# Minibinder designs against Micromonospora ribokinase

Target, Micromonospora ribokinase (possibly a single domain): MLGRHHDDPTVAARELRKLGPRAAVVTAGPRGAAYSDADDTVLVPAQQVNVINTSGAGDTFLGTLAARLAHQFPLFHAVADGVAAATNFVRSGKQQ

Starting minibinder: SRRIRAFLFARRDDDDDDDDLLLLPFTASVSDDDDDDDDTYDFNYTITIGGSIVSSGTITITASSFVEALRLLLEELGLDPSNFIFVLDLAQ

Modelled complex:
Amino acid sequence: MLGRHHDDPTVAARELRKLGPRAAVVTAGPRGAAYSDADDTVLVPAQQVNVINTSGAGDTFLGTLAARLAHQFPLFHAVADGVAAATNFVRSGKQQ
Amino acid sequence: SRRIRAFLFARRDDDDDDDDLLLLPFTASVSDDDDDDDDTYDFNYTITIGGSIVSSGTITITASSFVEALRLLLEELGLDPSNFIFVLDLAQ
């Protein structure tokens, strides 16, 4: 079911919500991330950038998301910050 | 076989305590078998509370889908999904 999904993160987020969590967040690499909660299902797109290596982008997203959630940011802001951080990481990984 | 990475976050709404943030990072490896009804999921997980590891382990679950396997994992760990935000990493 979910393992056969063709990378539509909003559908995946809605499926995960059926388990009963307060919200579900699904990352989809260059397409950004989606979340679904009691009010909304939202796709937060990533800025398209020309990248060769995305290693570490997922960890950057998750670390940023976790930090924002620990500070009780609204979910939309936490996910948006995660997407932005991952995009900045892959854009150069160094100094840009 | 395929690998799925996810993280579960729990934080209470009232936030009465200092740092009781619960994190459950896990990976799941899915094995094809001859039974078309079910697949085998090998979960490898860690549970931290306030940044300290309080549990870790592996659990093998046979289920018809990843969502059902995850439901069974949470039941085995005694975790109520309503307390969590689920984060699934599709980009591998």
């Amino acid at each position: 079911m979910l393992g056969r999904h063709h990378d539509d993160p909003t559908v995946a987020a809605r499926e995960l919500r059926k388990l009963g969590p307060r919200a579900a967040v699904v990352t989809a690499g260059p397409r950004g991330a989606a979340y679904s909660d009691a009010d909304d299902t939202v796709l937060v797109p990533a800025q398209q950038v020309n990248v060769i290596n995305t290693s570490g982008a997922g960890d950057t997203f998750l670390g940023t998301l976790a930090a924002r959630l620990a500070h009780q940011f609204p979910l939309f802001h936490a996910v948006a910050d995660g997407v932005a951080a991952a995009t900045n990481f892959v854009r150069s990984g160094k100094q840009q | 076989s395929r690998r799925i990475r996810a993280f579960l976050f729990a934080r209470r709404d009232d936030d009465d305590d200092d740092d009781d943030l619960l994190l459950l990072p896990f990976t799941a490896s899915v094995s094809d078998d001859d039974d078309d009804d079910d697949d085998t999921y090998d979960f490898n997980y860690t549970i931290t509370i306030g940044g300290s590891i309080v549990s870790s382990g592996t659990i093998t679950i046979t289920a018809s889908s990843f969502v059902e396997a995850l439901r069974l994992l949470l039941e085995e760990l005694g975790l109520d999904p309503s307390n969590f935000i689920f984060v699934l990493d599709l980009a591998q």

All structures and binding outcomes here were computed, and none was measured in an experiment.

## 1. R12L

R12, on the binder's first strand, had no lasting contact with the target. With leucine there, the design was a better predicted binder than the start and became the baseline. L12 made no steady contact either, and binder L90 lost a hydrogen bond to target T27, so the contacts did not explain the gain.

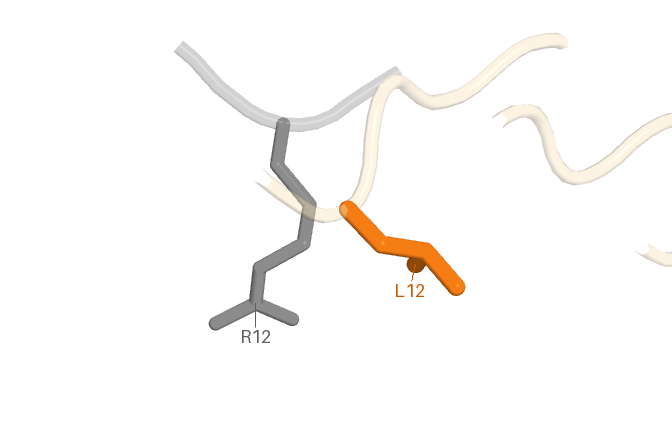
R12L, with the old side chain gray and the new one orange; target residues, blue in these close-ups, are too distant to appear. Dashes in these pictures mark polar contacts in a single prediction; the text goes by what most predictions agree on, which may be fewer bonds.

## 2. R11A, F84R, F86W, L88Q

Binder R11 hydrogen-bonded to the backbone of target L69 and A70. On strand 5, F84, F86 and L88 paired with the target backbone, while F86 also packed against target L19, P21 and A24, and L88 against L16. This design was expected to be a weaker binder than the baseline. Strand pairing survived, but the pose shifted and A11 lacked arginine's hydrogen bonds. That loss, or polar glutamine beside target L16, may have contributed.

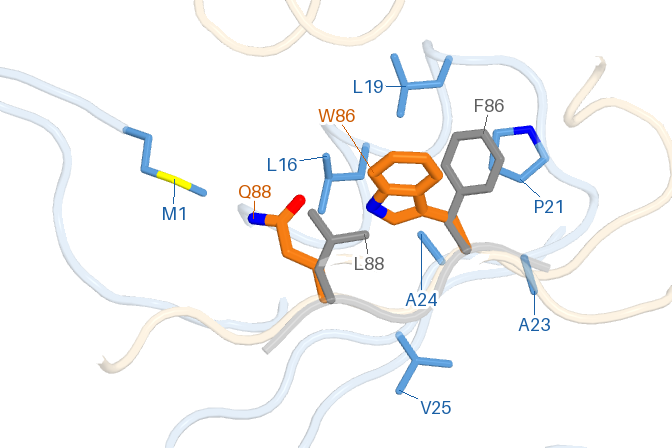
F86W and L88Q with target L16, L19, P21 and V25.

## 3. L88I, L90F

Binder L88 lay against target L16, and L90, in the following loop, against V26. The pair gave a better predicted binder and was carried forward. I88 kept leucine's contacts, F90 additionally reached target L2, and binder F66, V67 and F86 now met L16. The hydrophobic patch was probably filled more snugly, though neither mutation was tested alone.

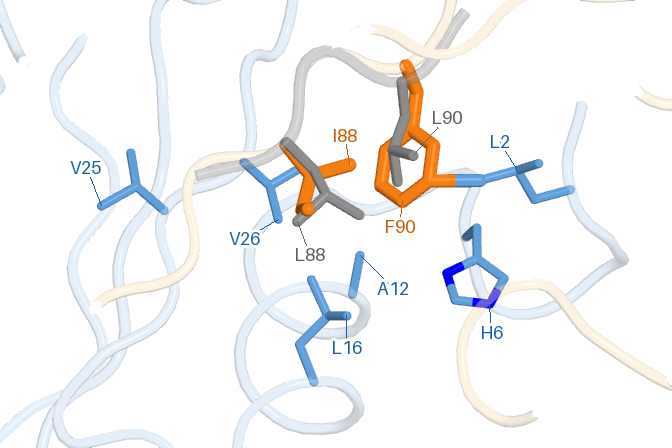
L88I and L90F with target L2, L16, V25 and V26.

## 4. F66L, R71W, F86R, F90N

On the binder's helix, F66 touched target L16 and R71 touched L19. F86 covered both leucines, and F90 met target L2 and V26. The result was a far poorer predicted binder. W71 still touched L19, but L66 lost contact, N90 lost L2, and R86 traded leucine packing for hydrogen bonds to the backbone of target L16 and K18. Those bonds probably could not repay the loss of three aromatic rings from a nonpolar surface.

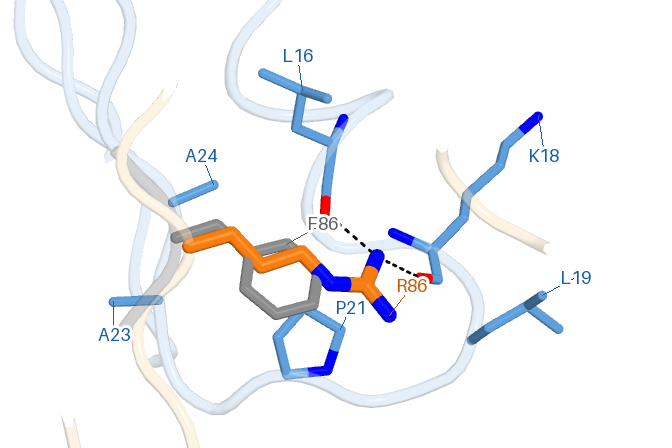
F86R with target L16, K18, L19 and P21.

## 5. V67S, E68D, I88L, F90L

Helix residue V67 packed against target L16 and L19, while E68 had no steady partner. The other two mutations restored the starting leucines at positions facing target L16, L2 and V26. A weaker binder was expected from this combination. S67 kept only L19, L90 lost L2, and binder F66 and F86 came away from L16, suggesting looser hydrophobic packing.

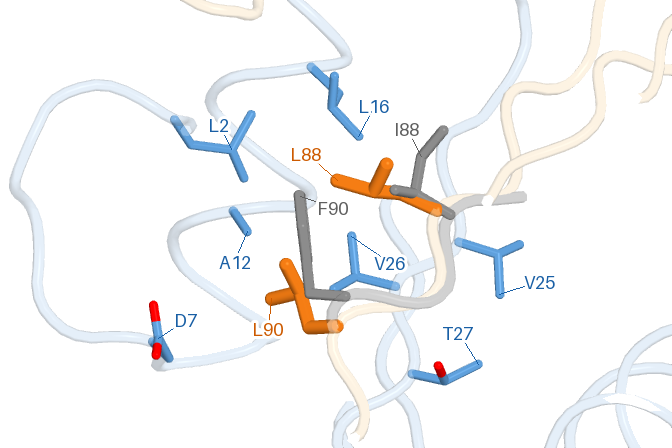
I88L and F90L with target L2, L16, V26 and T27.

## 6. V67Y, S82D

Binder V67 rested on target L16 and L19, and loop residue S82 only grazed G20, P21 and R22. The design was a comparable predicted binder, and the baseline stayed. Y67 added target E15, but binder F66 and F86 lost L16 and R71 lost L19, perhaps cancelling any benefit. D82 formed no salt bridge with nearby target R22.

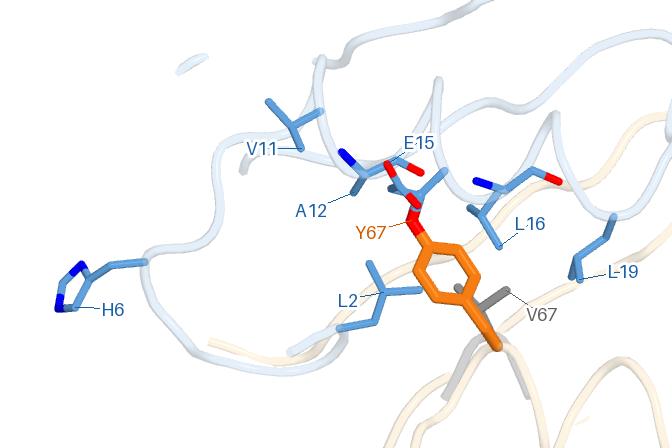
V67Y with target E15, L16 and L19.

## 7. F66L, F86A

Both binder phenylalanines touched target L16, and F86 also lay against L19, P21 and A24. Replacing them gave a design expected to be a much weaker binder. L66 had no lasting contact, and A86 lost L19 and A24 while keeping its backbone hydrogen bonds. Strand pairing apparently needed the support of bulky nonpolar side chains.

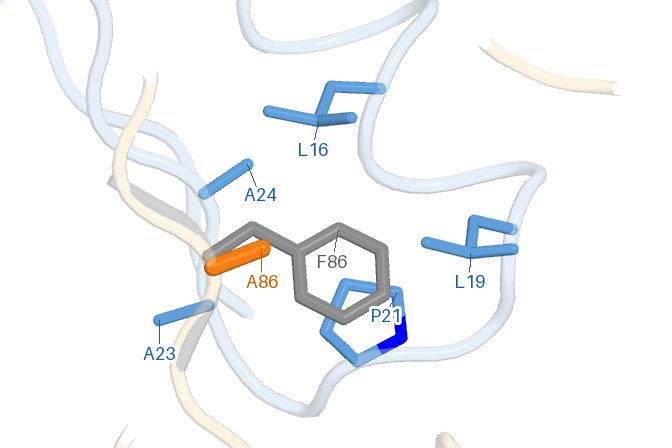
F86A with target L16, L19, P21 and A24.

## 8. R11H, D89P, F90N, Q92F

Binder R11 bonded to the backbone of target L69 and A70, D89 hydrogen-bonded to T27, F90 packed against L2 and V26, and terminal Q92 had no steady partner. This was a poorer predicted binder. H11 kept only the bond to L69, P89 lost the bond to T27, and N90 lost L2. New packing between F92 and target A12 seemed too little to compensate.

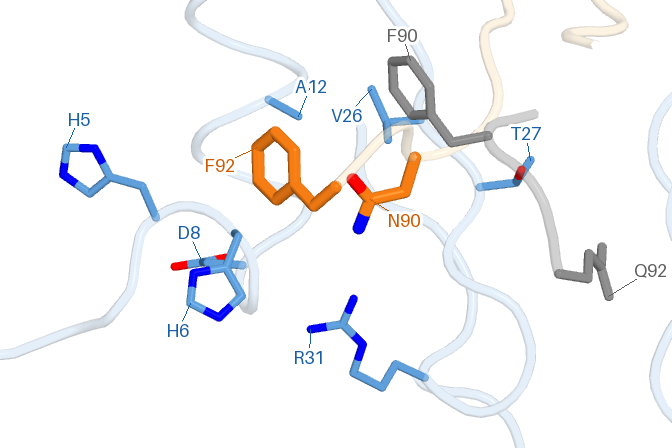
F90N and Q92F with target A12, V26 and T27.

## 9. F7A, F86L

F7, on the binder's first strand, lay against target helix residues L62, L65, A66 and L69. F86 contacted target L16, L19, P21 and A24. With both changed, the design was expected to be a weaker binder. A7 reached only L62, and L86 lost L19 and A24. Reduced nonpolar coverage was the likely cause, but the two sites could not be separated.

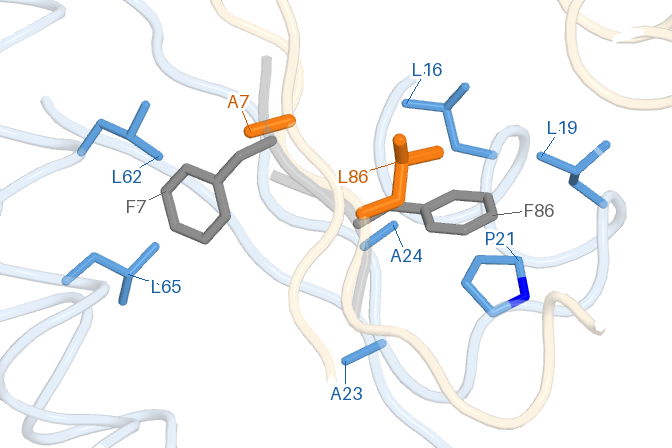
F86L and F7A with target L19, P21, A24, L62 and L65.

## 10. R11T, F84D

Binder R11 bonded to target L69 and A70 and leaned on Q72, while F84 paired with target R22 through its backbone. These mutations produced a far poorer predicted binder. D84 kept the pairing without gaining a salt bridge, and T11 merely brushed R22. Threonine was probably too short to reach the backbone at the target helix's end, and aspartate, a poor strand former, may have unsettled strand 5.

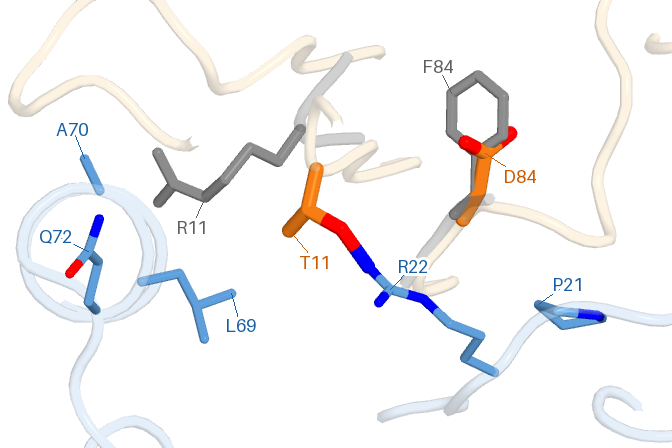
F84D and R11T with target R22, L69, A70 and Q72.

## 11. F7L, T48S, V67E, A91N

Binder F7 packed along the target helix from L62 to L69, and V67 against L16 and L19. T48 on strand 3 and A91 near the terminus had no steady contacts. Expected to be a stronger binder, this design became the baseline.

E67 hydrogen-bonded to target H5 and H6, whose side chains are natural partners for a carboxylate. Binder F90 gained target A12 and L16, and V87 gained L62. L7 and N91 made only glancing contacts, and S48 none. Either the polar bonds or the added packing could have helped, and no single mutation could be credited.

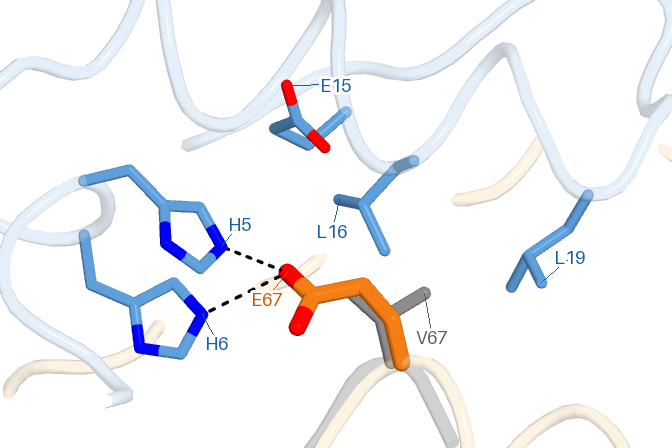
V67E with target H5, H6, L16 and L19.

## 12. F84V, F86L

Binder F84 paired with the backbone of target R22, and F86 packed against L19, P21 and A24. The double mutant was expected to be a much weaker binder. Backbone pairing held, but L86 met target L16 and P21 while losing L19 and A24. As in design 9, leucine seemed a poor substitute for the flat ring, although losing F84 may also have mattered.

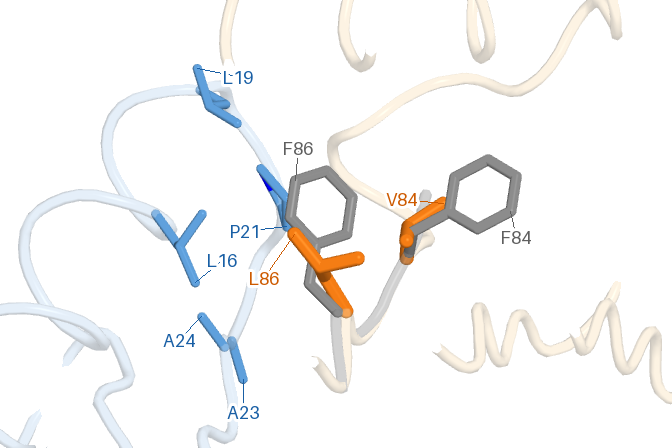
F86L and F84V with target L16, L19, P21 and A24.

## 13. F66L, S82R

Binder F66 touched target L16, and S82 sat loosely beside G20, P21 and R22. The outcome was a poorer predicted binder. R82 packed against G20, but L66 again made no steady contact, and binder E67 lost both histidine bonds. The ring at 66 may have helped seat the helix against the target.

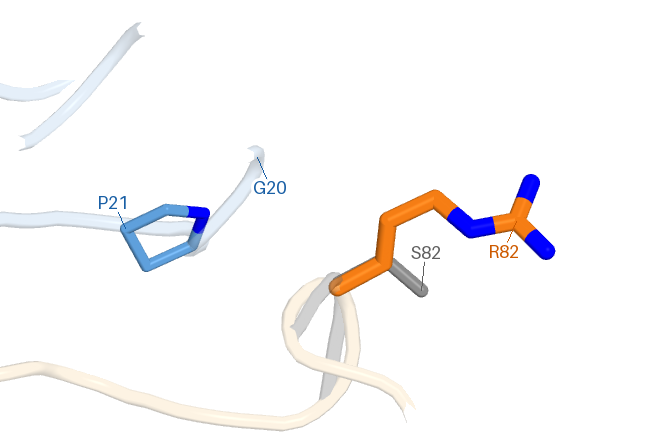
S82R with target G20 and P21.

## 14. E67A, V87A

Binder E67 bonded to target H5 and H6, and V87 on strand 5 packed against V25, L62 and L65. The double alanine design was expected to be about as strong a binder as the baseline, which was retained. Both alanines only skimmed the target. The lost contacts did not explain this tolerance, which cast doubt on the histidine bonds as the source of design 11's gain.

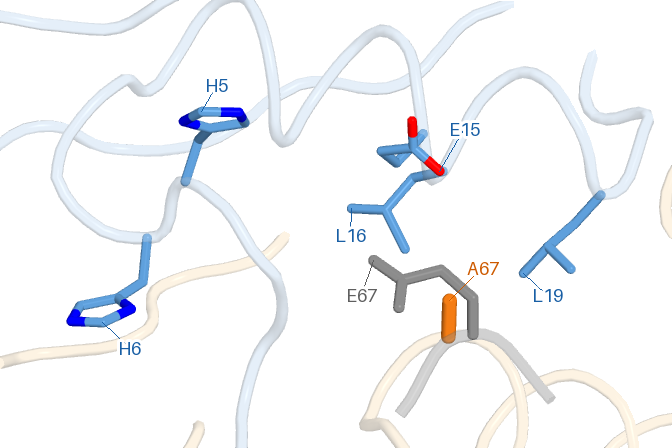
E67A with target H5, H6, L16 and L19.

## 15. I85V, F86Y

On strand 5, I85 touched target A23 and L69, and F86 touched L19, P21 and A24. These conservative mutations made a poorer predicted binder. Y86 kept phenylalanine's contacts, whereas the shorter V85 no longer reached L69. Either that gap or a hydroxyl in nonpolar surroundings could have been responsible.

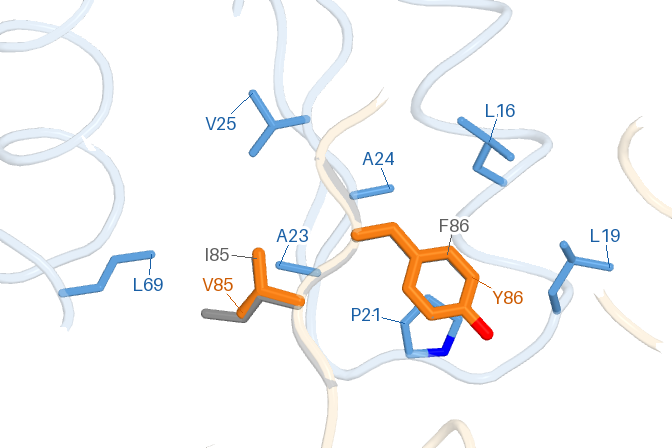
F86Y and I85V with target L19, P21, A23, A24 and L69.

## 16. R5K

R5, on the binder's first strand, formed a salt bridge with target D59. Lysine gave an equally good predicted binder, near enough, and was not adopted. K5 kept the bridge and added packing against target L62, suggesting that either positive side chain suited the site.

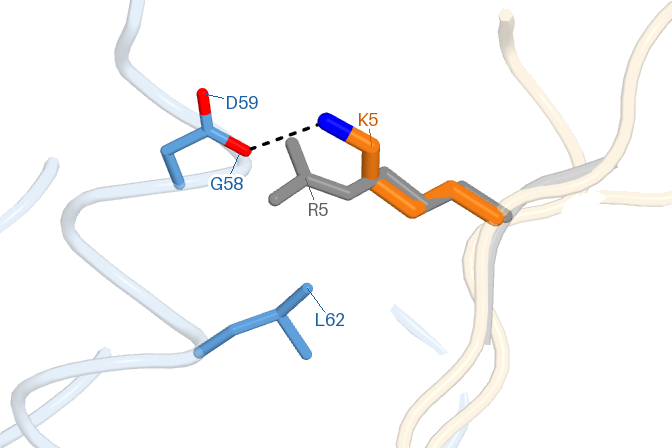
R5K with target G58, D59 and L62.

## 17. R2Q, R11Q

Binder R2 had no lasting target contact, while R11 bonded to the backbone of target L69 and A70 and packed against Q72. With two glutamines, a weaker binder was expected. Q2 stayed out of contact, Q11 lost the hydrogen bonds, and binder F9 and L21 lost target A70. Position 11 was the likelier cause, since arginine's reach and charge suit the exposed carbonyls at a helix end.

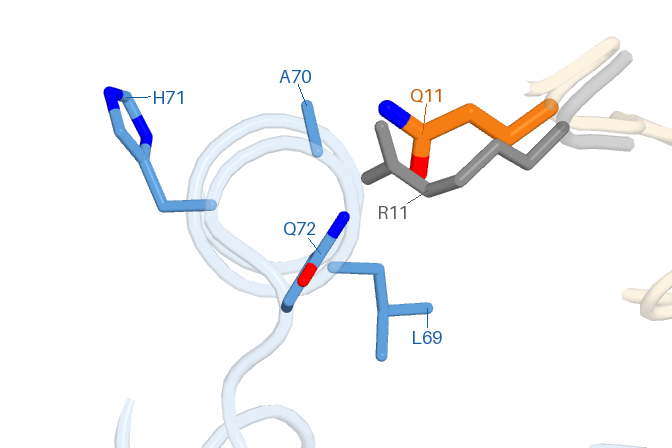
R11Q with target L69, A70 and Q72.

## 18. T46I, I53V, I88L, F90L

T46 and I53, on binder strands 3 and 4, had no steady target contacts. I88 met target L16, and F90 spanned H6, A12, L16 and V26. This design was a much poorer predicted binder. L88 kept its contacts, but L90 packed only against V26, and binder F66 and E67 lost their partners. As in design 5, restoring the leucines probably loosened this patch, though effects of I46 and V53 on the fold remained possible.

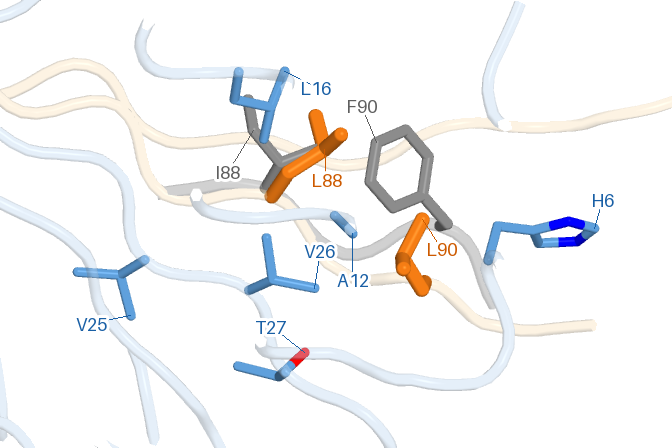
F90L and I88L with target H6, A12, L16 and V26.

## 19. F66N, V87Y

Binder F66 lay against target L16, and V87 against V25, L62 and L65. The pair was expected to yield a far weaker binder. N66 left L16 for target G3, while Y87 added T27 and F61, and binder D89 and F90 lost some packing. Asparagine probably suited the hydrophobic patch poorly, and tyrosine may have crowded its site despite touching more residues.

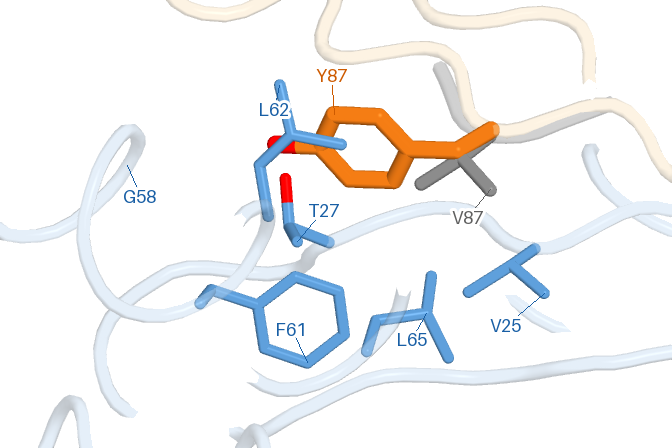
V87Y with target V25, T27, F61, L62 and L65.

## The final design

Design 11 was the best overall and a far better predicted binder than the start, with a confidently modelled interface. It carried F7L, R12L, T48S, V67E, L88I, L90F and A91N.

Final sequence: SRRIRALLFARLDDDDDDDDLLLLPFTASVSDDDDDDDDTYDFNYTISIGGSIVSSGTITITASSFEEALRLLLEELGLDPSNFIFVIDFNQ

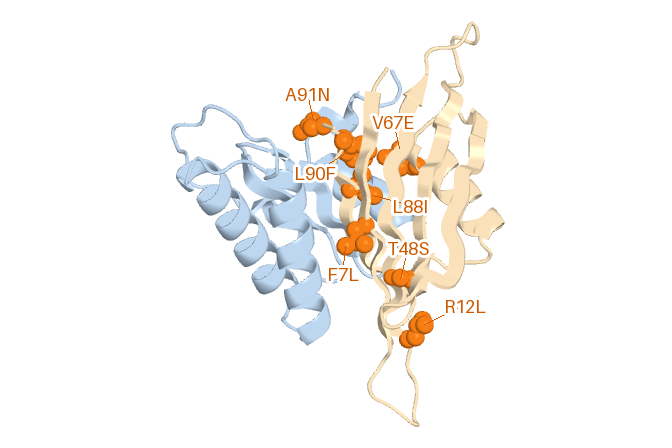
The final complex, with the target pale blue, the binder pale orange and side chains that differ from the start as orange spheres.

## What this target wants from a binder

The predictions favored a binder strand, residues 84 to 88, paired with the target backbone from R22 to T27 and supported by hydrophobic side chains. The preferred set was F66, F86, I88 and F90 around target L16, L19 and V26, with I85 reaching target L69. Among polar contacts, they favored arginine at binder position 11 for the backbone of target L69 and A70. Arginine and lysine served equally at position 5, opposite target D59.

Binder position 67 was permissive, and position 87 accepted alanine in the one design that tried it. The predictions argued against smaller or polar residues at 66, 86 and 90, against replacing R11 or F84, and possibly against bulk at 87. Most of these preferences came from combined mutations, so they were firmer as a pattern than at any single position.